Fitting a minibinder to an acyl-CoA thioesterase

A phenylalanine on a target helix marked this binding site, along with a neighboring nonpolar surface and the open edge of a beta strand. The target was an acyl-CoA thioesterase from a Planctomycetota bacterium, and the binder was a 67-residue miniprotein. All structures and binding effects described here were computed, not measured.

Target sequence: MPYTCTRRILLNDVDAAGVVFFARLVAIAHEAYELALADAGLSLAKLIHDRGHLLPLVHSESDFKHPLRHGEDVHITVRCARIGSSSYTIAIDLAIPGKGQSVLAASMKQIHACVDRDLGESVPLPPEIRSGLEKLSGGPEVRKSGSLVEPEANP

Starting binder: DDDVDVRVVLEDGSLRIVITLPPDFPPFFFFFILDLLYRLFYSGGIDPGVEYDVSEYVRRRLRRLRR

This is the structural model for those sequences.
């Protein structure tokens, strides 16, 4: 199940024109990514500091389609798009909700490698990490402007 | 010196940024690269439909930061 959350754009997020900077927008997406991992039972902090599983970002494709402005509410969707042997891909979409149609403001695909801190080399994803990523798998892929479908709340 | 690859293109009003980093790279340098690209975009502009390889610019700035 993809993870979803809502984030209000605040004064500290925007430039003098009231628009969100690239780096700030990606930081907001990274916050959502860590919350998505937590929702799947994975503490990024514990994985890194207690278990020595560094999860460095090795590839990022970002599309910035529509400015985000001060005071807007952004709907963020985080999903695991691919689980490899020693890497995974996270897809993050930021959308401005509308009546019947959401506006896709940004779309990101980020590939993380699993690196053992002591070895300094890529290692196979531990079963705990793989299991958590499987919980975030699925959902529609949003690559361009389009409508987002909200997940069903219950069966 | 580093396997850092950074490509930028403005297409159909959408800015696409592609960044590849080696796995032993410090994790927060990704945000540093994004800040560099923001400054580059506002100072120099980007022609629509042209893909820019700014890898060497980014590598030079990262080397200065590491000094």
């Amino acid at each position: 199940m993809p993870y979803t959350c809502t984030r209000r754009i605040l004064l500290n997020d925007v430039d003098a024109a009231g628009v969100v900077f690239f780096a700030r927008l990606v930081a907001i997406a990274h916050e959502a990514y860590e919350l998505a991992l937590a929702d799947a039972g994975l503490s990024l902090a514990k994985l890194i500091h207690d278990r020595g599983h560094l999860l460095p970002l090795v590839h990022s494709e970002s599309d910035f389609k529509h400015p985000l402005r001060h005071g807007e509410d952004v709907h963020i969707t985080v999903r695991c798009a691919r689980i490899g042997s020693s890497s995974y891909t996270i897809a993050i979409d930021l959308a401005i909700p509308g009546k019947g149609q959401s506006v896709l403001a940004a779309s990101m695909k980020q590939i993380h490698a699993c690196v053992d801190r002591d070895l300094g080399e890529s290692v196979p994803l531990p079963p705990e990490i793989r299991s958590g990523l499987e919980k975030l798998s699925g959902g529609p892929e949003v690559r361009k402007s389009g409508s987002l479908v909200e997940p069903e709340a219950n069966p | 010196d580093d396997d850092v690859d950074v490509r930028v293109v403005l297409e159909d009003g959408s800015l696409r940024i592609v960044i590849t980093l080696p796995p032993d790279f410090p994790p927060f340098f990704f945000f540093f690269i994004l800040d560099l690209l923001y400054r580059l975009f506002y100072s120099g502009g980007i022609d629509p439909g042209v893909e820019y390889d700014v890898s060497e610019y980014v590598r030079r700035r990262l080397r200065r930061l590491r000094r």

That phenylalanine was target F22. The binder's second strand paired with the target strand from V58 to F64, while its first helix lay against target F22, A23, V26, A27 and H30. Each round made substitutions in the template, meaning the best design up to that point.

Round 1. Binder S14, on the pairing strand, rested against target K65 and received the substitution S14->D. Predicted binding was flat relative to the template. The aspartate kept the contact and added a salt bridge to K65, but such pairs can gain little when water competes for both charges. The serine stayed.

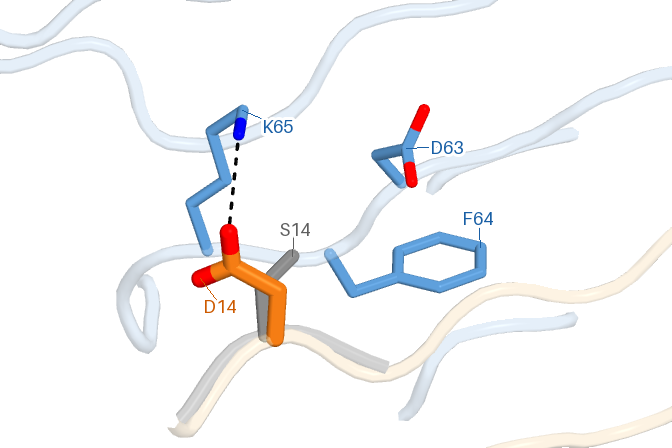
S14->D near target D63, F64 and K65, with the old side chain in gray, the new one in orange and target residues in blue. Throughout, dashed lines are the polar contacts of just the one model drawn; the text follows the consensus of the predictions, so the two can differ.

Round 2. Y38->Q replaced a tyrosine on the binder helix that hydrogen-bonded to target D15 and lay against F21 and F22. Of the template and the variant, the better predicted binder was the variant. Glutamine still touched both rings, but traded the D15 bond for hydrogen bonds to the backbone of target V20 and F22. Its flexible amide may have suited the backbone groups exposed where the target helix began. This variant became the template.

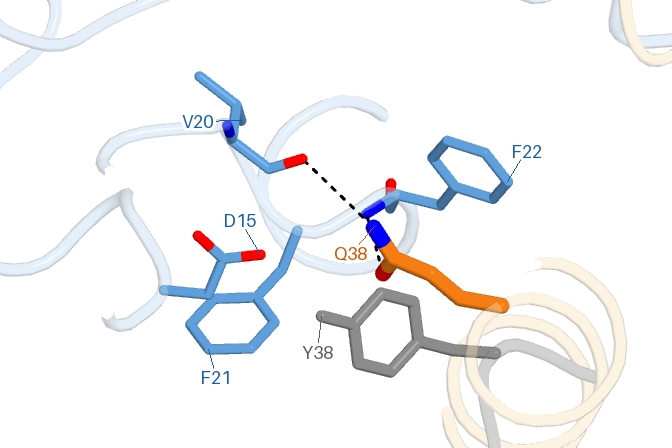
Y38->Q with target D15, V20, F21 and F22.

Round 3. L21->E and Q38->W came together. Binder L21 touched target L57 and V58 and paired with the V58 backbone, while Q38 held its newly made bonds. With both substitutions, modelled binding was about the same. E21 preserved the leucine's contacts, and W38 lost the hydrogen bonds but lay against target V19, F21 and F22. Broader packing may have offset the lost bonds, though the two substitutions could also have masked each other. Neither was kept.

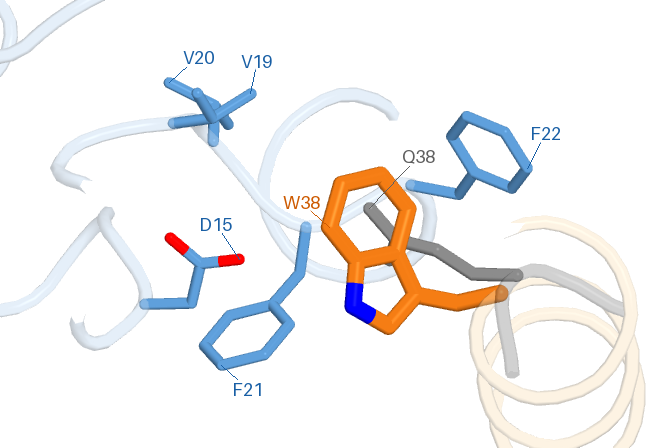
Q38->W with target D15, V19, V20, F21 and F22.

Round 4. T20->D changed a binder threonine hydrogen-bonded to target H59, and Q38->E changed the glutamine bonded to the backbone of target V20 and F22. The pair was predicted to leave complex formation essentially unaffected. D20 kept the H59 bond, and E38 bonded to the backbone of target F22 and A23. Both acids can accept hydrogen bonds, which probably let them fill similar roles. The template stood.

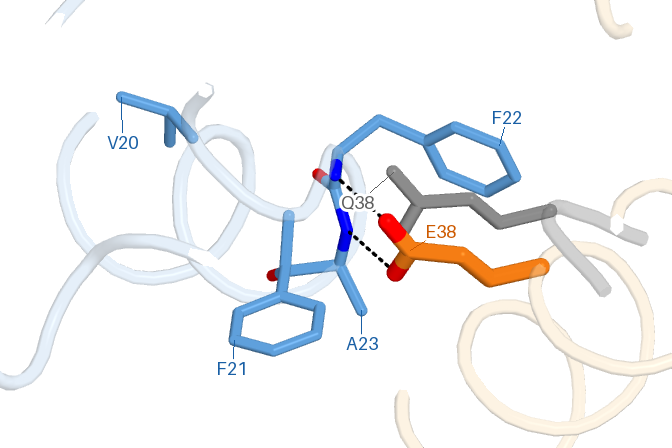
Q38->E with target V20, F21, F22 and A23.

Round 5. L34->E altered a leucine on the binder helix that sat against target A23 and V26. Computed binding was far below that of the template. The glutamate reached the same residues, and binder R16 gained contact with target E61. The likely cost was stripping water from a charge and pressing it against nonpolar side chains that offered no partner. The leucine stayed.

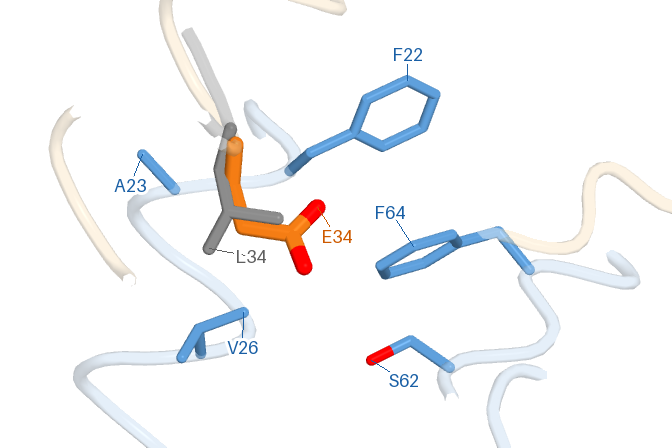
L34->E with target F22, A23, V26, S62 and F64.

Round 6. V18->A shortened a binder strand residue that leaned on target E61. Between template and variant, neither emerged as the better predicted binder. Alanine only grazed target H59, S60 and E61, while binder I19 gained a backbone hydrogen bond to H59. The valine's contact was perhaps worth little, or the new bond made up for it. The substitution was not kept.

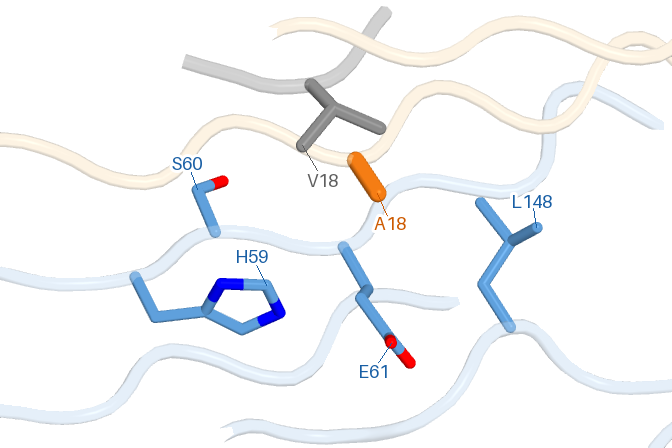
V18->A with target H59, S60 and E61.

Round 7. S14->D returned, now on the template carrying Q38, where the serine still touched target K65. If this substitution were made, binding would be expected to stay much as it was. The salt bridge to K65 formed again, suggesting as before that this charge pair alone added little. The template did not change.

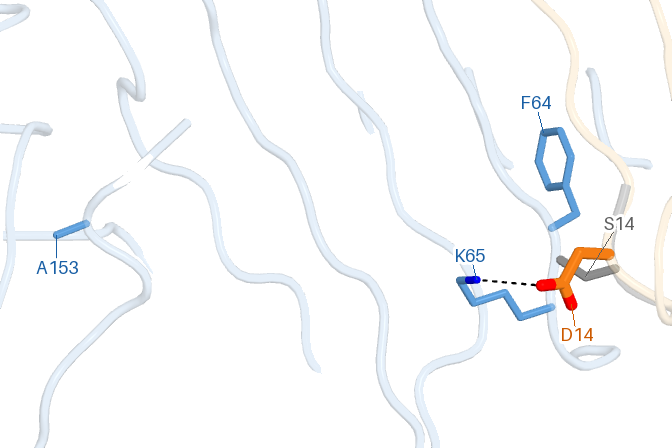
S14->D with target F64, K65 and A153.

Round 8. I19->H replaced a binder isoleucine whose backbone was hydrogen-bonded to that of target S60. The substitution was predicted to strongly disfavor complex formation. Histidine kept the same bond, so the contacts did not explain the loss. Possibly the beta-branched, nonpolar isoleucine steadied the strand or the binder's own core in a way that a polar ring could not. I19 was retained.

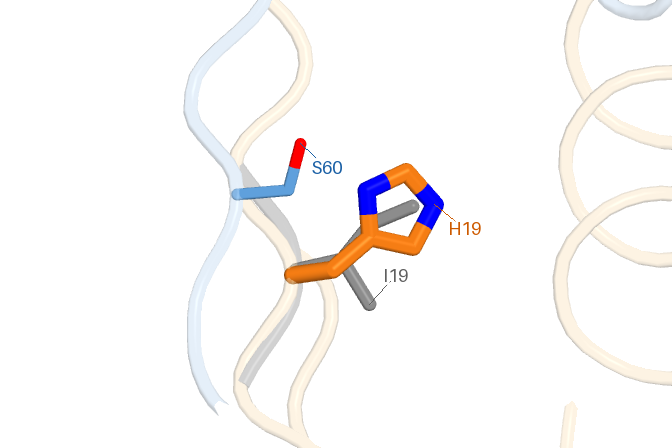
I19->H with target S60.

Round 9. D35->E lengthened an acid on the binder helix that only brushed target A23. Modelled binding was level with the template. Glutamate made fuller contact with A23, but a flexible, charged side chain probably had little to gain from a methyl group. The aspartate stayed.

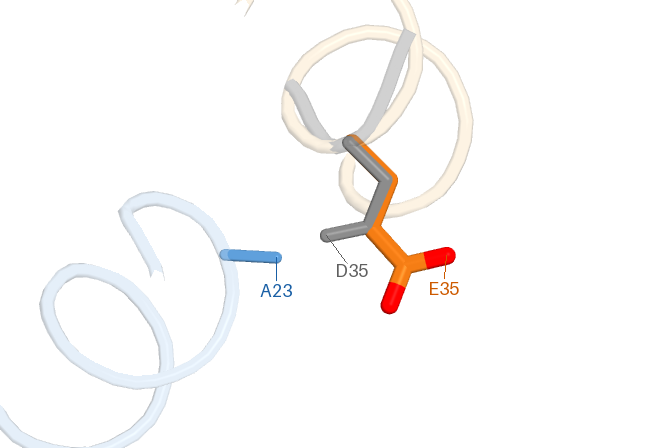
D35->E with target A23.

Round 10. L21->F and L34->V changed two binder leucines, the first touching target L57 and V58, the second A23 and V26. Of the two designs, the template was the better predicted binder. Binder F21 added contact with target H59 and V34 with target F22, but binder I17 lost its contact with F22. Valine is shorter and less suited to helices than leucine and may have disturbed the packing, although the new ring could share the blame. Both were dropped.

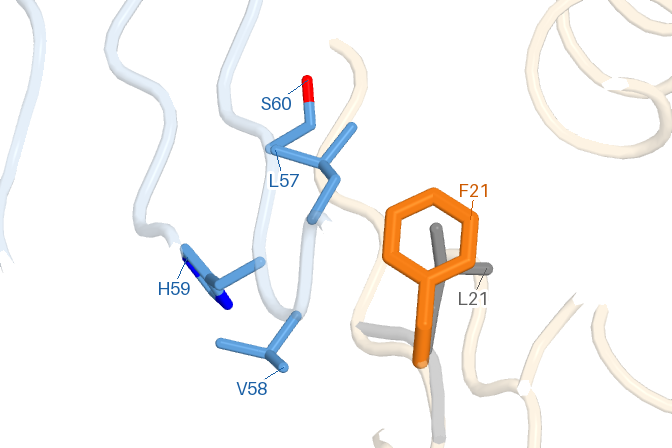
L21->F with target L57, V58, H59 and S60.

Round 11. F31->S removed a ring on the binder helix that covered target A23, V26 and A27. With serine there, predicted binding was largely untouched. S31 scarcely reached A23, and the contacts did not explain why losing so much packing cost so little. The template kept F31.

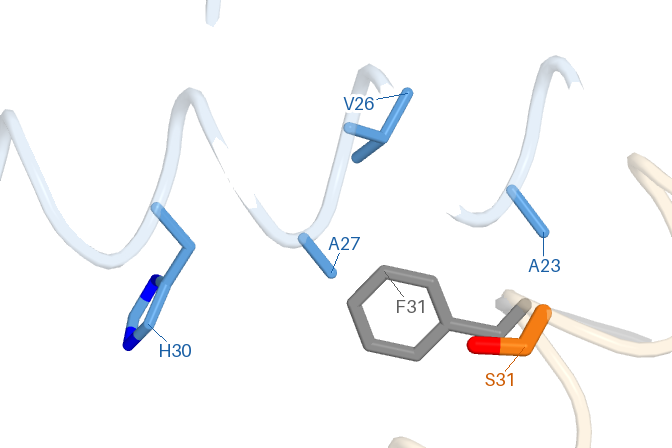
F31->S with target A23, V26, A27 and H30.

Round 12. S14->E changed the binder serine beside target K65, and P27->I replaced a proline in the binder helix that had no consistent target contact. Together they were predicted to favor complex formation. E14 formed a salt bridge with K65, and I27 settled against target L57. Binder Q38 gained a bond to the backbone of target A23, binder Y42 met target D15, and binder P23 left target V58. The flat results for aspartate at position 14 hinted that the new nonpolar contact mattered more, but neither substitution was tested alone. Both entered the template.

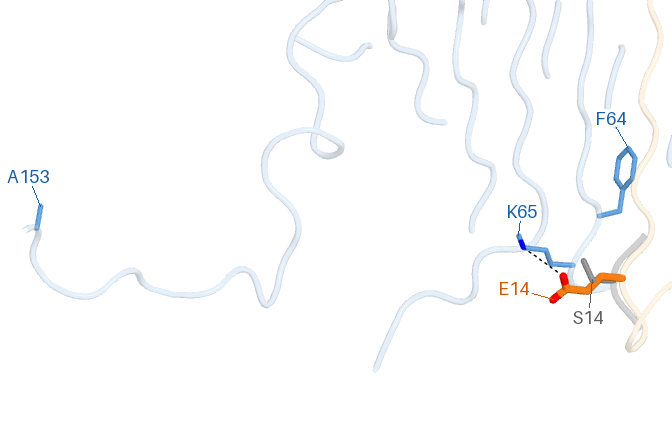
S14->E with target F64, K65 and A153.

Round 13. I17->V was combined with L34->E. Binder I17 touched target F22 and F64 and paired with the S62 backbone, while L34 sat on target A23 and V26. Predicted binding was sharply down against the template. V17 kept the pairing and F64 but lost F22, and E34 again faced A23 and V26. As in round 5, burying the charge was probably costly, and the shorter valine may have added to the loss. Neither was kept.

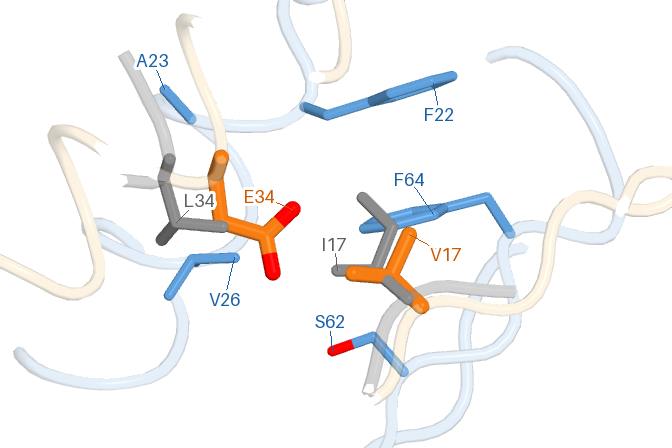
I17->V and L34->E with target F22, A23, V26, S62 and F64.

Round 14. F31->I replaced the binder ring that now lay across target V26, A27 and H30. Of the two designs, the template was by far the better predicted binder. I31 only skimmed target A23. Binder I27 gained contact with target H30, but binder L37 lost target F22, Q38 lost its bond to A23, and Y42 lost D15. Because serine had been tolerated, removing the ring was not a sufficient explanation. The branched isoleucine may have shifted the helix, or the newer template may have depended more on F31. The phenylalanine stayed.

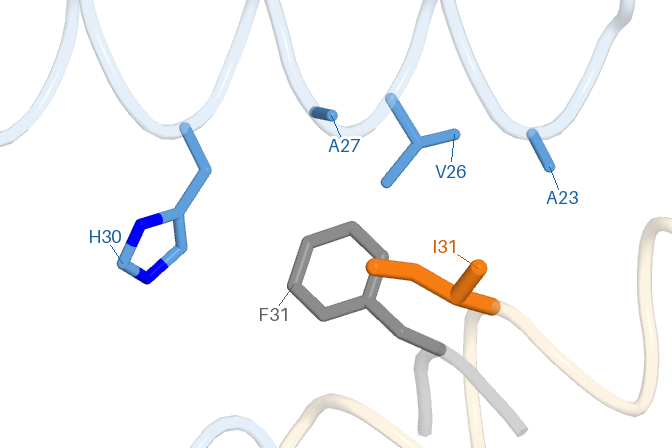
F31->I with target A23, V26, A27 and H30.

Round 15. I17->V and T20->D altered the binder strand, where I17 touched target F22 and F64 and T20 bonded to target H59. If both were made, binding would be expected to suffer. D20 kept its bond, but V17 again fell short of F22. Binder L21 gained contact with target L57 and V58, while binder I27 left L57, Y42 left D15 and Q38 lost its A23 bond. Since T20->D had been tolerated in round 4, the valine was the likelier cause, though it was never isolated. Both were discarded.

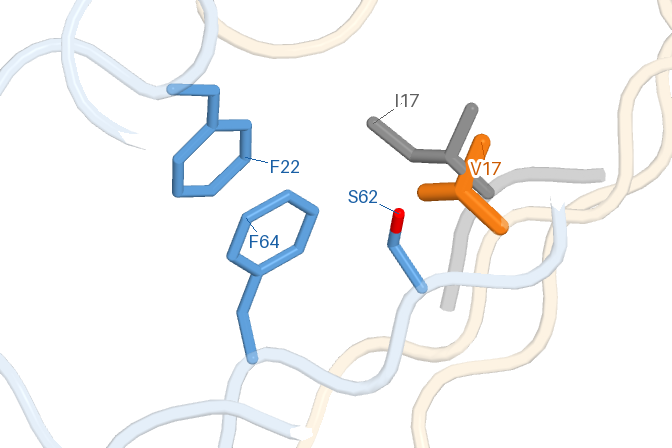
I17->V with target F22, S62 and F64.

Round 16. L15->V shortened a binder leucine touching target F22 and F64, and F30->Y added a hydroxyl to a binder ring lying on target V26, L57 and S60. The pair was predicted to disfavor complex formation. Both positions kept their partners, and Y30 added a hydrogen bond to S60. Binder L21 gained contact with target L57 and V58, and Y42 lost target D15. Looser packing by valine or the cost of burying a hydroxyl could have been responsible. Neither was kept.

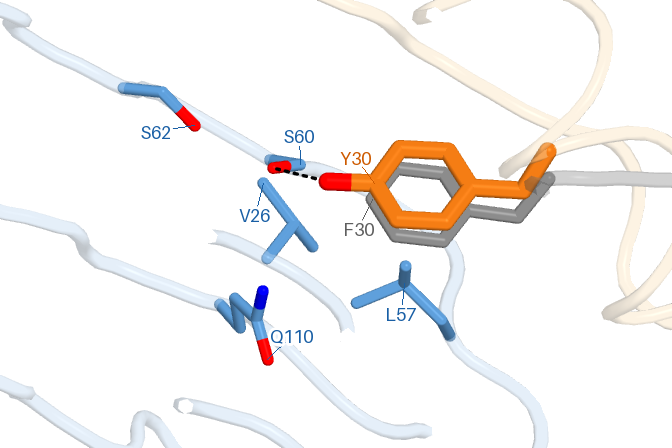
F30->Y with target V26, L57, S60, S62 and Q110.

The best design was the template from round 12, carrying S14->E, P27->I and Y38->Q. It was predicted to bind far better than the starting design, and its interface was modelled with confidence.

Final binder: DDDVDVRVVLEDGELRIVITLPPDFPIFFFFFILDLLQRLFYSGGIDPGVEYDVSEYVRRRLRRLRR

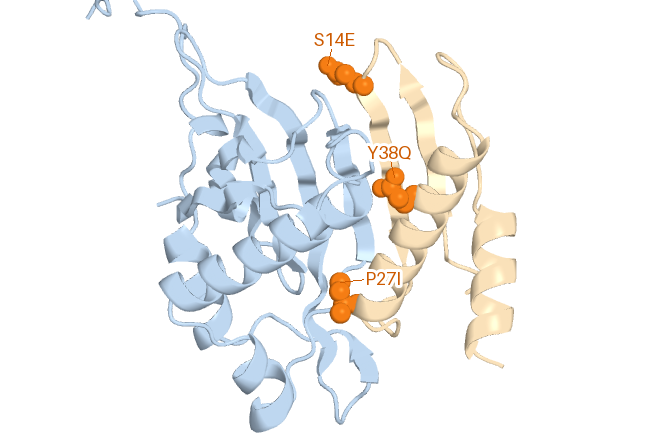
The final complex, with the target in pale blue, the binder in pale orange and the side chains changed from the start as orange spheres.

The predictions favored a binder that extended the target's sheet and covered the nonpolar surface beside it. Binder positions 15, 17, 19 and 21 supplied backbone bonds to target F64, S62, S60 and V58. The best design had leucine at 15 and isoleucine at 17, both reaching target F22 and F64, and isoleucine at 19. Binder E14, R16 and T20 met the target strand's polar side chains, although a salt bridge from aspartate at 14 brought no predicted gain, and position 18 tolerated alanine.

On the binder helix, the predictions favored nonpolar I27, F30, F31 and L34 over the surface around target A23, V26 and L57, with L37 and F41 against target F22. Position 38 did better with glutamine bonding to the target backbone than with tyrosine, and glutamate and tryptophan held level in paired substitutions. The clearest things to avoid were glutamate at 34, histidine at 19 and isoleucine at 31. Designs with valine at 15, 17 or 34, or tyrosine at 30, also lost predicted binding, but always alongside a second substitution.